The target was a type II toxin-antitoxin system toxin of the RelE/ParE family, from Alphaproteobacteria, possibly a single domain of it. The binder was an antibody Fv.

Target sequence: MQPPVNVLQACFYMSKSGRQPVREWLLEMTREDRPTIGEDIKTLEYCWPVGMPRCRAIKGVRHMYEVRSNISDGRTARVLFLLNGGQMVLLHGFLK

Starting design: VH: EVQLEQSGAELMKPGASVKISCKATGYDLTKNDMEWIKQRPGHSLEWIGEIYLGLNLIYYNEKVKGKVTFTADASSNTAYMQLSSLTSEDSAVYYCARWDIDGHYWGQGTTLTVSS VL: DIELTQSPATLSVTPGDSVSLSCRASQSVENRFHWYQQKSHESPRLLIKYVSTLQSGIPSRFSGSGSGTDFTLSINSVETEDFGVYFCQQDYKRRVTFGGGTKLDIK

Here is the predicted structure of the unmutated complex.
Amino acid sequence: MQPPVNVLQACFYMSKSGRQPVREWLLEMTREDRPTIGEDIKTLEYCWPVGMPRCRAIKGVRHMYEVRSNISDGRTARVLFLLNGGQMVLLHGFLK
Amino acid sequence: EVQLEQSGAELMKPGASVKISCKATGYDLTKNDMEWIKQRPGHSLEWIGEIYLGLNLIYYNEKVKGKVTFTADASSNTAYMQLSSLTSEDSAVYYCARWDIDGHYWGQGTTLTVSS
Amino acid sequence: DIELTQSPATLSVTPGDSVSLSCRASQSVENRFHWYQQKSHESPRLLIKYVSTLQSGIPSRFSGSGSGTDFTLSINSVETEDFGVYFCQQDYKRRVTFGGGTKLDIK
Repeated sequence: MQPPVNVLQACFYMSKSGRQPVREWLLEMTREDRPTIGEDIKTLEYCWPVGMPRCRAIKGVRHMYEVRSNISDGRTARVLFLLNGGQMVLLHGFLK
Repeated sequence: EVQLEQSGAELMKPGASVKISCKATGYDLTKNDMEWIKQRPGHSLEWIGEIYLGLNLIYYNEKVKGKVTFTADASSNTAYMQLSSLTSEDSAVYYCARWDIDGHYWGQGTTLTVSS
Repeated sequence: DIELTQSPATLSVTPGDSVSLSCRASQSVENRFHWYQQKSHESPRLLIKYVSTLQSGIPSRFSGSGSGTDFTLSINSVETEDFGVYFCQQDYKRRVTFGGGTKLDIK
């Protein structure tokens, strides 16, 4: 049985044109890296609040955070999200 | 040990629908992509698409044009592929697979025969 | 889609021979390139991942090389258990493709 219900629920931001940037970005990630990013997002869903190094608050923007994933080749994937009433609204993904 | 066990062979008539199951053991299927692959007799492998249940990410190869629907049941650790409006071109062996950095794991295959 | 062209289509050899199988991609796949073996009535078995990395449990007589668009699977001293069909695979972008296969037959 799945134990505790999600503390947060992740969802993909949808632009006015109907595009979901983080969803599209994840589909272009490798099959090794996509699950790593997905599992880090799910950790926030179940274990919120989560601090560094996994998640940090964005300075100067209330309720905005980034989740950070260590992926292949020593790179870090970062996904910006906004907290809204128990939802993690996934806004933007990028590599650093 | 990761294992993928698929449902048994199916003999179907044109126009019908069929649902093939893929039960995972040795890992939680919600934590990795599940791949689906078709192989017609005497032909190479054709990738159908993938599902990552953790974030409900589904991608279908454009060549399957509404033929295929992926679903999964986390509680039974089982993925499903439904094929609709069957034709003789759908006769093939279908595989589920998990591809990861430590290895590529394949189900045993499900043979579908569509015969009028 | 990225097309993979395998050659030759069939290769007939005697056990003990050394062979090379070729796979050419229509555009660069970087190192997202893998080799499979498939025996009659079996699922594909991964031999080589990421161009040249031998999968655990695969005999060292198998090796892979190449880069970008040209890739080679080599088998030193073919054994009777090696006969079957060999496929190349790329997973560079979202869409996965496989080569048409090379059948390795006993002479």

The site was mostly helical, running from Arg23 to Lys42 through a loop at Thr30, Arg31 and Glu32, with Phe12 on a nearby strand. Binder residues are marked VH or VL and numbered sequentially along each chain, not by an antibody scheme; unmarked residues belong to the target. Every structure and effect below was computed, and none was confirmed by experiment.

## Mutant 1

In VL p.Tyr50Phe + VL p.Arg95Thr, the tyrosine had hydrogen-bonded to Glu32, while the arginine had no stable target contact. The predicted consequence was improved binding, and this became the running best.

VL Phe50 only grazed Glu32, and VL Thr95 made no lasting contact. Nearby, VL Gln89 gained a hydrogen bond to Arg31, and VL Arg94 traded its Glu28 salt bridge for a bond to the Leu27 backbone. The benefit may have been indirect, and neither substitution was tested alone.

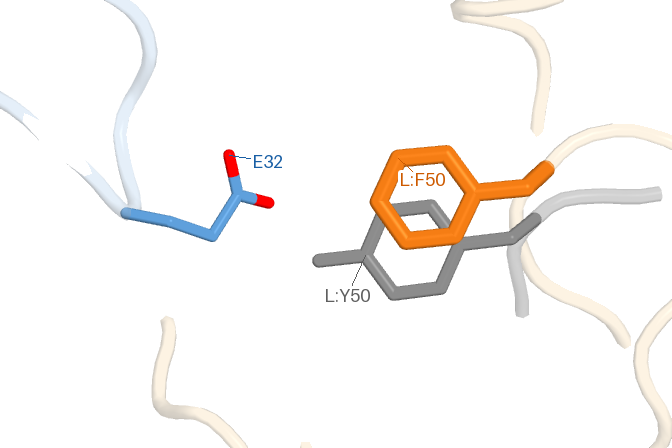
VL p.Tyr50Phe beside Glu32, with the old side chain gray, the new one orange and target residues blue. Dashes in these pictures mark polar contacts in a single prediction; some don't hold up in repeat predictions, and the text doesn't count them.

## Mutant 2

The substitutions were VH p.Tyr52Phe + VH p.Gly54Leu + VL p.Val96Ile. The tyrosine had rested against Pro35 and Gly38 and hydrogen-bonded to Glu39; the glycine had skimmed Lys42, and the valine Arg31. Modelled binding was enhanced, and all three were carried forward.

The pose shifted. VH Phe52 lay against Arg34, Pro35 and Gly38, VL Ile96 against Arg31, and VH Leu54 against Gly38, Glu39 and Lys42, its backbone bonding to the lysine. Fuller nonpolar packing probably outweighed the lost Glu39 bonds, though no single substitution could be credited.

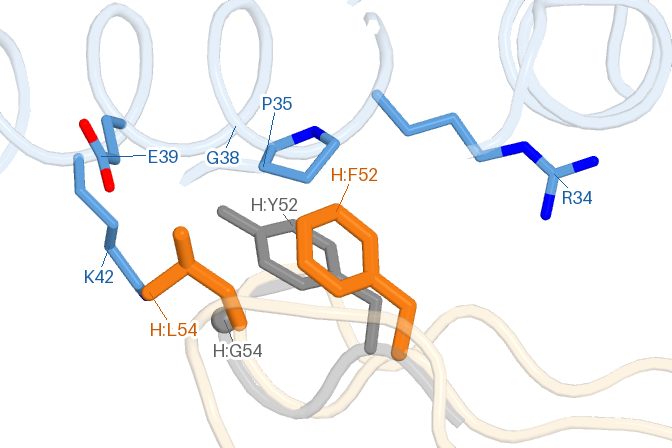
VH p.Tyr52Phe + VH p.Gly54Leu with Arg34, Pro35, Gly38, Glu39 and Lys42.

## Mutant 3

In VH p.Leu55Val + VL p.Arg32Ser, the leucine had covered Gly38 and Ile41, and the arginine had touched Thr30 and formed a salt bridge with Glu32. With both substitutions, the complex was predicted to be far less stable.

VH Val55 kept the leucine's partners, whereas VL Ser32 lost the arginine's, making the missing salt bridge the likelier cause.

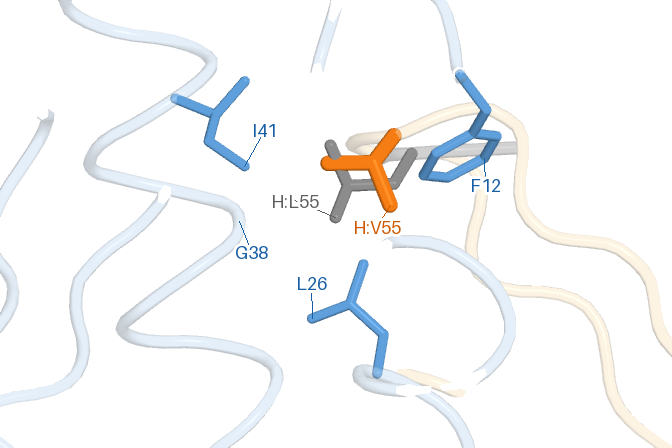
VH p.Leu55Val with Phe12, Leu26, Gly38 and Ile41.

## Mutant 4

VL p.Thr95Val replaced a threonine that only brushed Arg31. The variant was expected to bind much more weakly than the running best.

The valine had no lasting target contact. VL Lys93 lost Glu28, and VH Leu57 moved from Leu27 to Leu26. These changes hardly explained so large an effect.

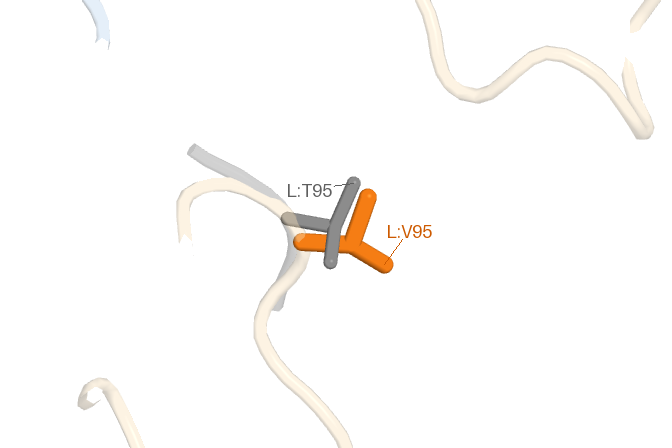
VL p.Thr95Val, with no target residue near enough to draw.

## Mutant 5

VH p.Leu54Phe altered the leucine lying along Gly38, Glu39 and Lys42. Predicted affinity sank below that of the running best.

The ring touched Gly38 and Ile41 but gave up Glu39 and Lys42, including the backbone hydrogen bond. It also appeared to displace VH Leu55 from Gly38, suggesting that it was too bulky here.

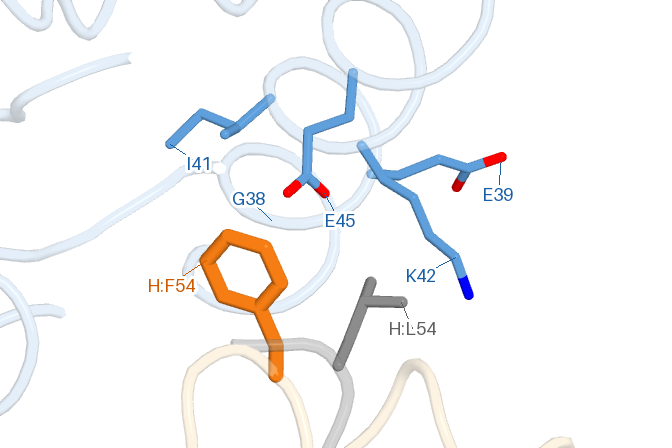
VH p.Leu54Phe with Gly38, Glu39, Ile41, Lys42 and Glu45.

## Mutant 6

In VH p.Asp33Tyr + VL p.Arg94Tyr, the aspartate had touched Arg31 and paired with Arg34. The arginine had formed salt bridges with Glu24 and Glu28, with further contacts to Leu27 and Arg31. Computed binding was far worse than that of the running best.

VH Tyr33 hydrogen-bonded to Arg31 and Arg34 and reached Pro35, but VL Tyr94 retained only Leu27. Leaving both glutamates without their positive partner probably cost more than the new contacts returned.

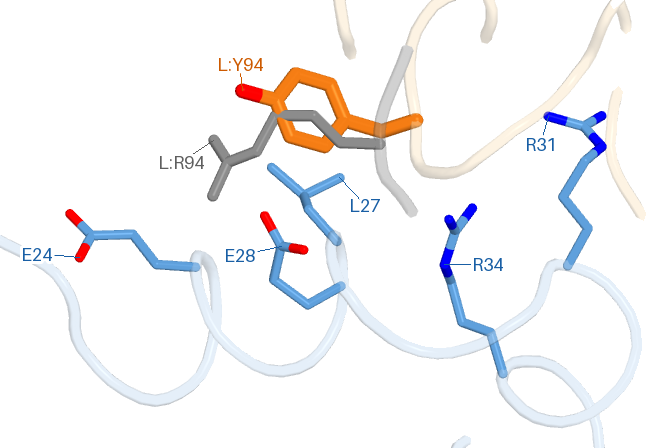
VL p.Arg94Tyr with Glu24, Leu27, Glu28, Arg31 and Arg34.

## Mutant 7

VH p.Leu55Val + VH p.Leu57Ala + VL p.Arg32Ala shortened three side chains, which had contacted Gly38 and Ile41, Arg23 and Leu27, and Thr30 and Glu32, respectively. In the model, binding worsened sharply.

The pose shifted, moving VH Val55 onto Phe12, Arg23, Leu26 and Leu27. VH Ala57 kept only Leu27, and VL Ala32 lost the salt bridge. Lost bulk and lost charge may both have contributed.

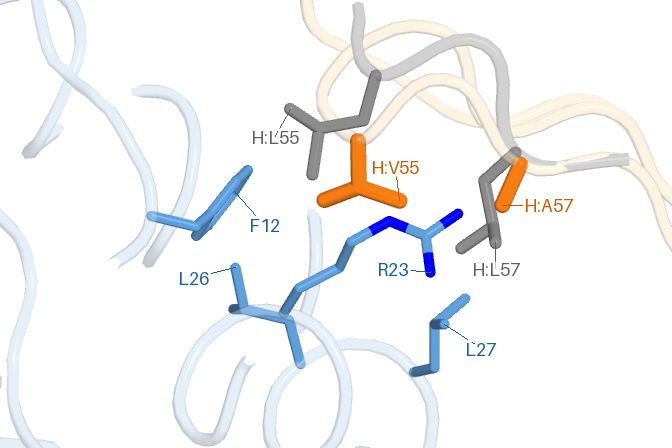
VH p.Leu55Val + VH p.Leu57Ala with Phe12, Arg23, Leu26 and Leu27, the old binder laid onto the new pose.

## Mutant 8

VH p.Asp33Val replaced the aspartate that touched Arg31 and formed a salt bridge with Arg34. Predicted binding was enhanced, and this became the running best.

The valine nestled against both arginines, probably along their nonpolar stems. With VH Glu35 and VH Glu50 already supplying negative charge, a third carboxylate was perhaps worth less than compact packing.

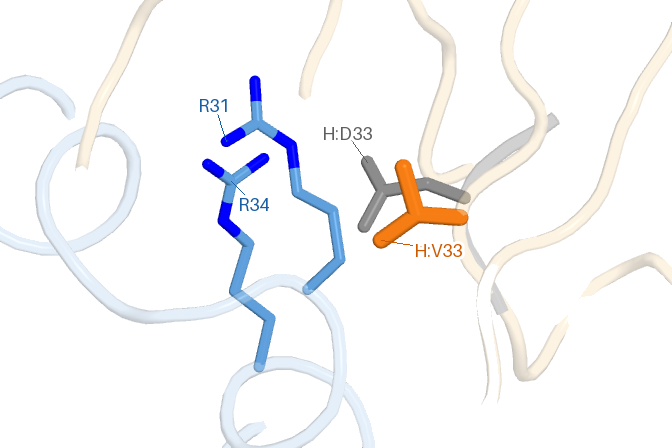
VH p.Asp33Val with Arg31 and Arg34.

## Mutant 9

VH p.Ile58Leu changed a residue whose backbone hydrogen-bonded to Arg23. The modelled complex was about as stable as before, and the isoleucine was kept.

The leucine made the same bond, as suited a contact that did not involve the side chain.

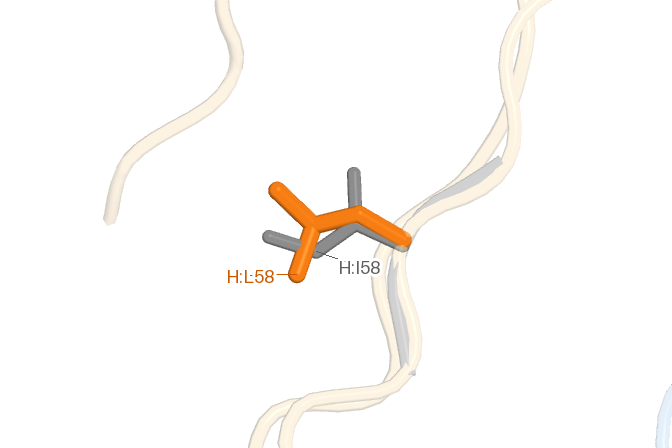
VH p.Ile58Leu, with no target residue within drawing range.

## Mutant 10

VH p.Leu57Arg replaced the leucine resting on Arg23 and Leu27. The variant was expected to bind far more weakly.

No reliable pose emerged. A long, positive side chain probably fitted badly on a nonpolar patch flanked by Arg23 and Arg34.

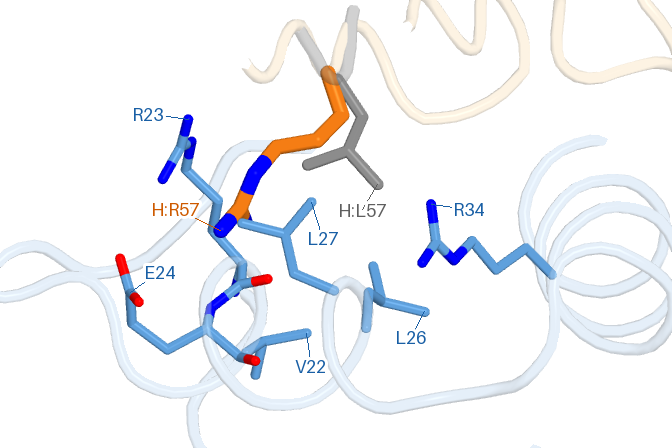
VH p.Leu57Arg laid onto the earlier pose, with Val22, Arg23, Glu24, Leu26, Leu27 and Arg34.

## Mutant 11

In VH p.Tyr59His + VL p.Arg94Leu, the tyrosine had leaned on Leu27, and the arginine had bridged Glu24 and Glu28. Predicted affinity fell well below that of the running best.

VH His59 scarcely reached Leu27. VL Leu94 kept Leu27 and its backbone bond to Arg31 but lost both salt bridges. As in mutant 6, the missing charge was a likely, though not isolated, cause.

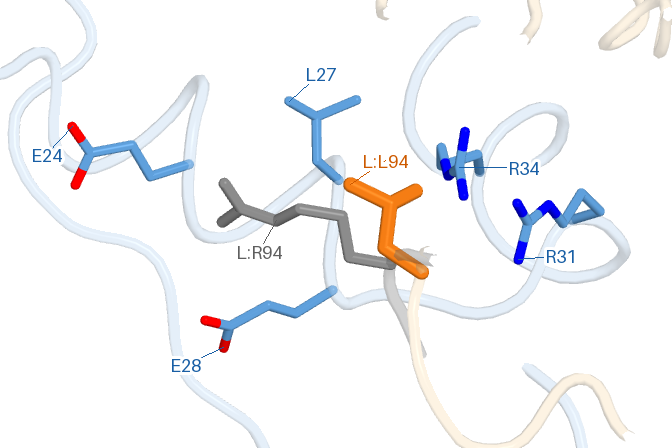
VL p.Arg94Leu with Glu24, Leu27, Glu28, Arg31 and Arg34.

## Mutant 12

In VH p.Tyr59Ile + VH p.Asp100Glu, the tyrosine had contacted Leu27, and the aspartate had just skirted Glu32. Computed binding was worse than that of the running best.

Both new residues kept those contacts, which left the decline unexplained.

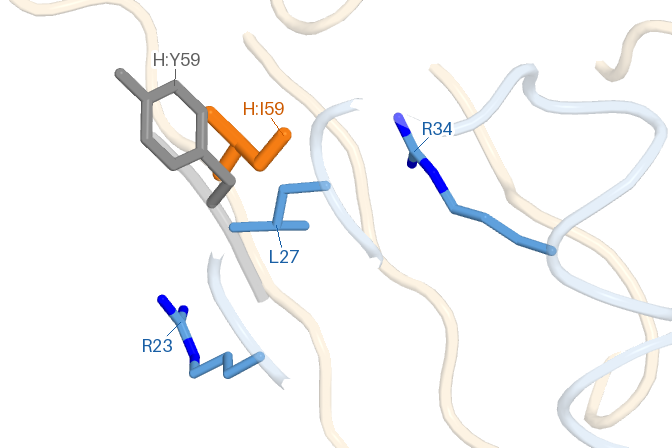
VH p.Tyr59Ile with Arg23, Leu27 and Arg34.

## Mutant 13

VL p.Arg32Tyr replaced the arginine that touched Thr30 and paired with Glu32. The predicted consequence was weaker binding.

The tyrosine kept Thr30 but could not form the salt bridge. This single substitution supported a role for positive charge here, consistent with mutants 3 and 7.

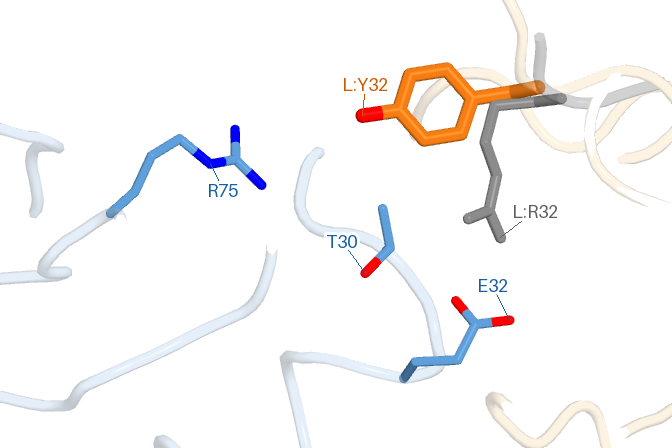
VL p.Arg32Tyr with Thr30, Glu32 and Arg75.

## Mutant 14

VH p.Leu57Tyr exchanged the leucine on Arg23 and Leu27 for an aromatic residue. Modelled binding was greatly diminished.

The tyrosine touched Leu26 and Leu27 and hydrogen-bonded to Arg34, but left Arg23. Taken with the alanine and arginine variants, this suggested a preference for a medium-sized aliphatic side chain.

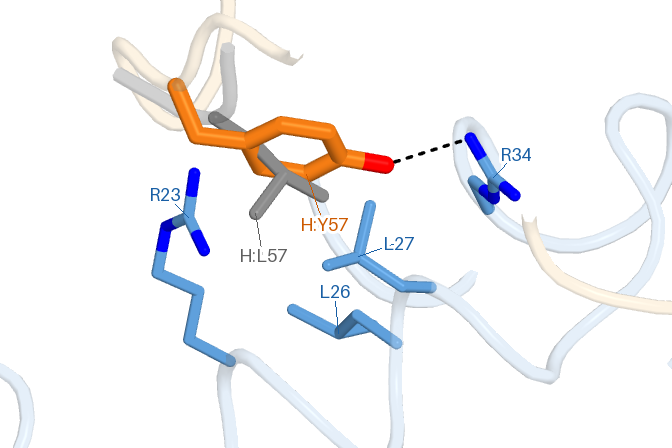
VH p.Leu57Tyr with Arg23, Leu26, Leu27 and Arg34.

## Mutant 15

The substitutions were VH p.Lys31Ser + VL p.Asp91Arg + VL p.Arg94His. The lysine had brushed Pro35 and Glu39, the aspartate had sat near the like-charged Glu32, and the arginine had bridged Glu24 and Glu28. The complex was predicted to be far less stable.

The model found no dependable pose. Losing VL Arg94 may have masked any benefit from reversing the charge near Glu32.

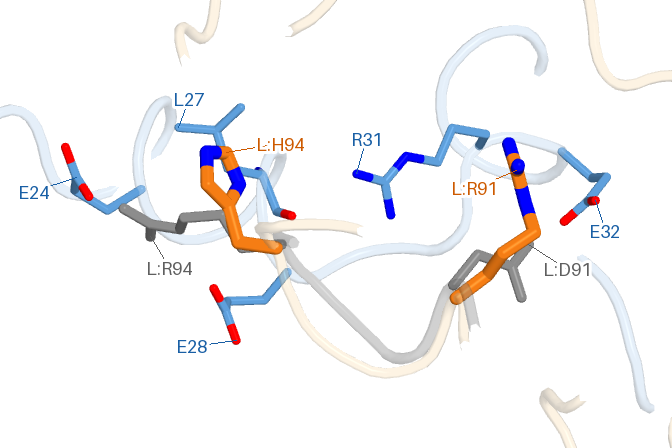
VL p.Arg94His + VL p.Asp91Arg laid onto the earlier pose, with Glu24, Leu27, Glu28, Arg31 and Glu32.

## Mutant 16

In VH p.Lys31Leu + VH p.Leu55Gln + VH p.Tyr59Arg, the lysine had grazed Pro35 and Glu39, the leucine had covered Gly38 and Ile41, and the tyrosine had met Leu27. Much weaker binding was expected than for the running best.

The pose was again uncertain. Placing polar side chains on two nonpolar patches was a plausible cause.

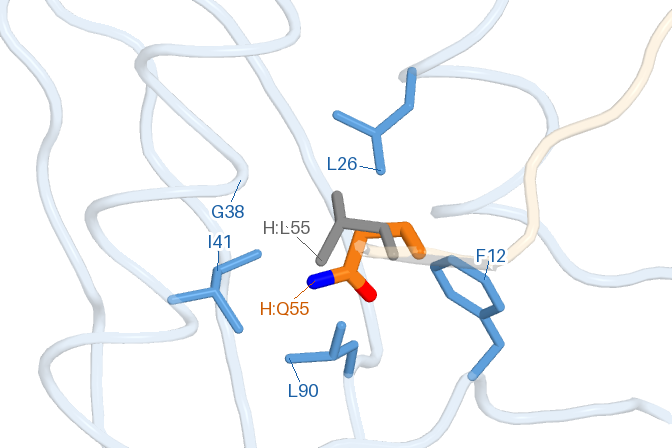
VH p.Leu55Gln with Phe12, Leu26, Gly38, Ile41 and Leu90.

## Mutant 17

In VH p.Asn32Ser + VH p.Phe52Tyr, the asparagine had skimmed Pro35, and the phenylalanine had lain against Arg34, Pro35 and Gly38. Predicted affinity stayed about level, and the running best was retained.

VH Ser32 remained peripheral. VH Tyr52 kept the ring's contacts and added a hydrogen bond to the Pro35 backbone, while VH Leu54 lost Gly38. The ring seemed to matter more than the hydroxyl.

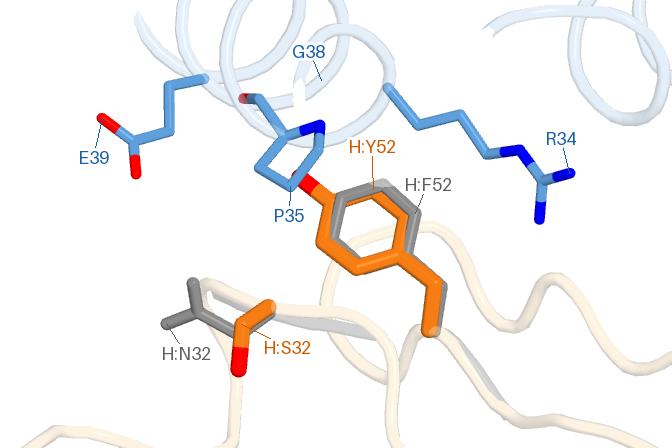
VH p.Phe52Tyr + VH p.Asn32Ser with Arg34, Pro35, Gly38 and Glu39.

## The design and its target

The best design overall was mutant 8, which also carried the substitutions of mutants 1 and 2. It had a confidently modelled interface and was predicted to bind far better than the starting design.

Final design: VH: EVQLEQSGAELMKPGASVKISCKATGYDLTKNVMEWIKQRPGHSLEWIGEIFLLLNLIYYNEKVKGKVTFTADASSNTAYMQLSSLTSEDSAVYYCARWDIDGHYWGQGTTLTVSS VL: DIELTQSPATLSVTPGDSVSLSCRASQSVENRFHWYQQKSHESPRLLIKFVSTLQSGIPSRFSGSGSGTDFTLSINSVETEDFGVYFCQQDYKRTITFGGGTKLDIK

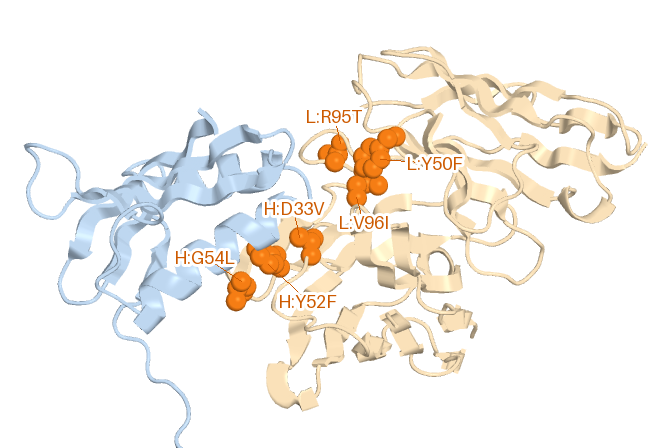
The final complex, with the target pale blue, the binder pale orange and side chains differing from the start as orange spheres.

The predictions favored nonpolar packing along the target's helices: an aromatic ring at VH 52 over Arg34, Pro35 and Gly38, leucine at VH 54 toward Lys42, and leucine at VH 57 on Arg23 and Leu27. VH Leu55 on Ile41 and VH Tyr59 on Leu27 also appeared worth keeping, although neither was varied alone. Against Arg31 and Arg34, valine was preferred to aspartate at VH 33, with VH Glu35 and VH Glu50 providing salt bridges and VL Ile96 adding packing.

The target's glutamates favored arginines, at VL 32 for Glu32 and, judging from combined substitutions, at VL 94 for Glu24 and Glu28. The predictions argued against removing either charge, placing phenylalanine at VH 54, placing tyrosine or arginine at VH 57, or exchanging VL Thr95 for valine.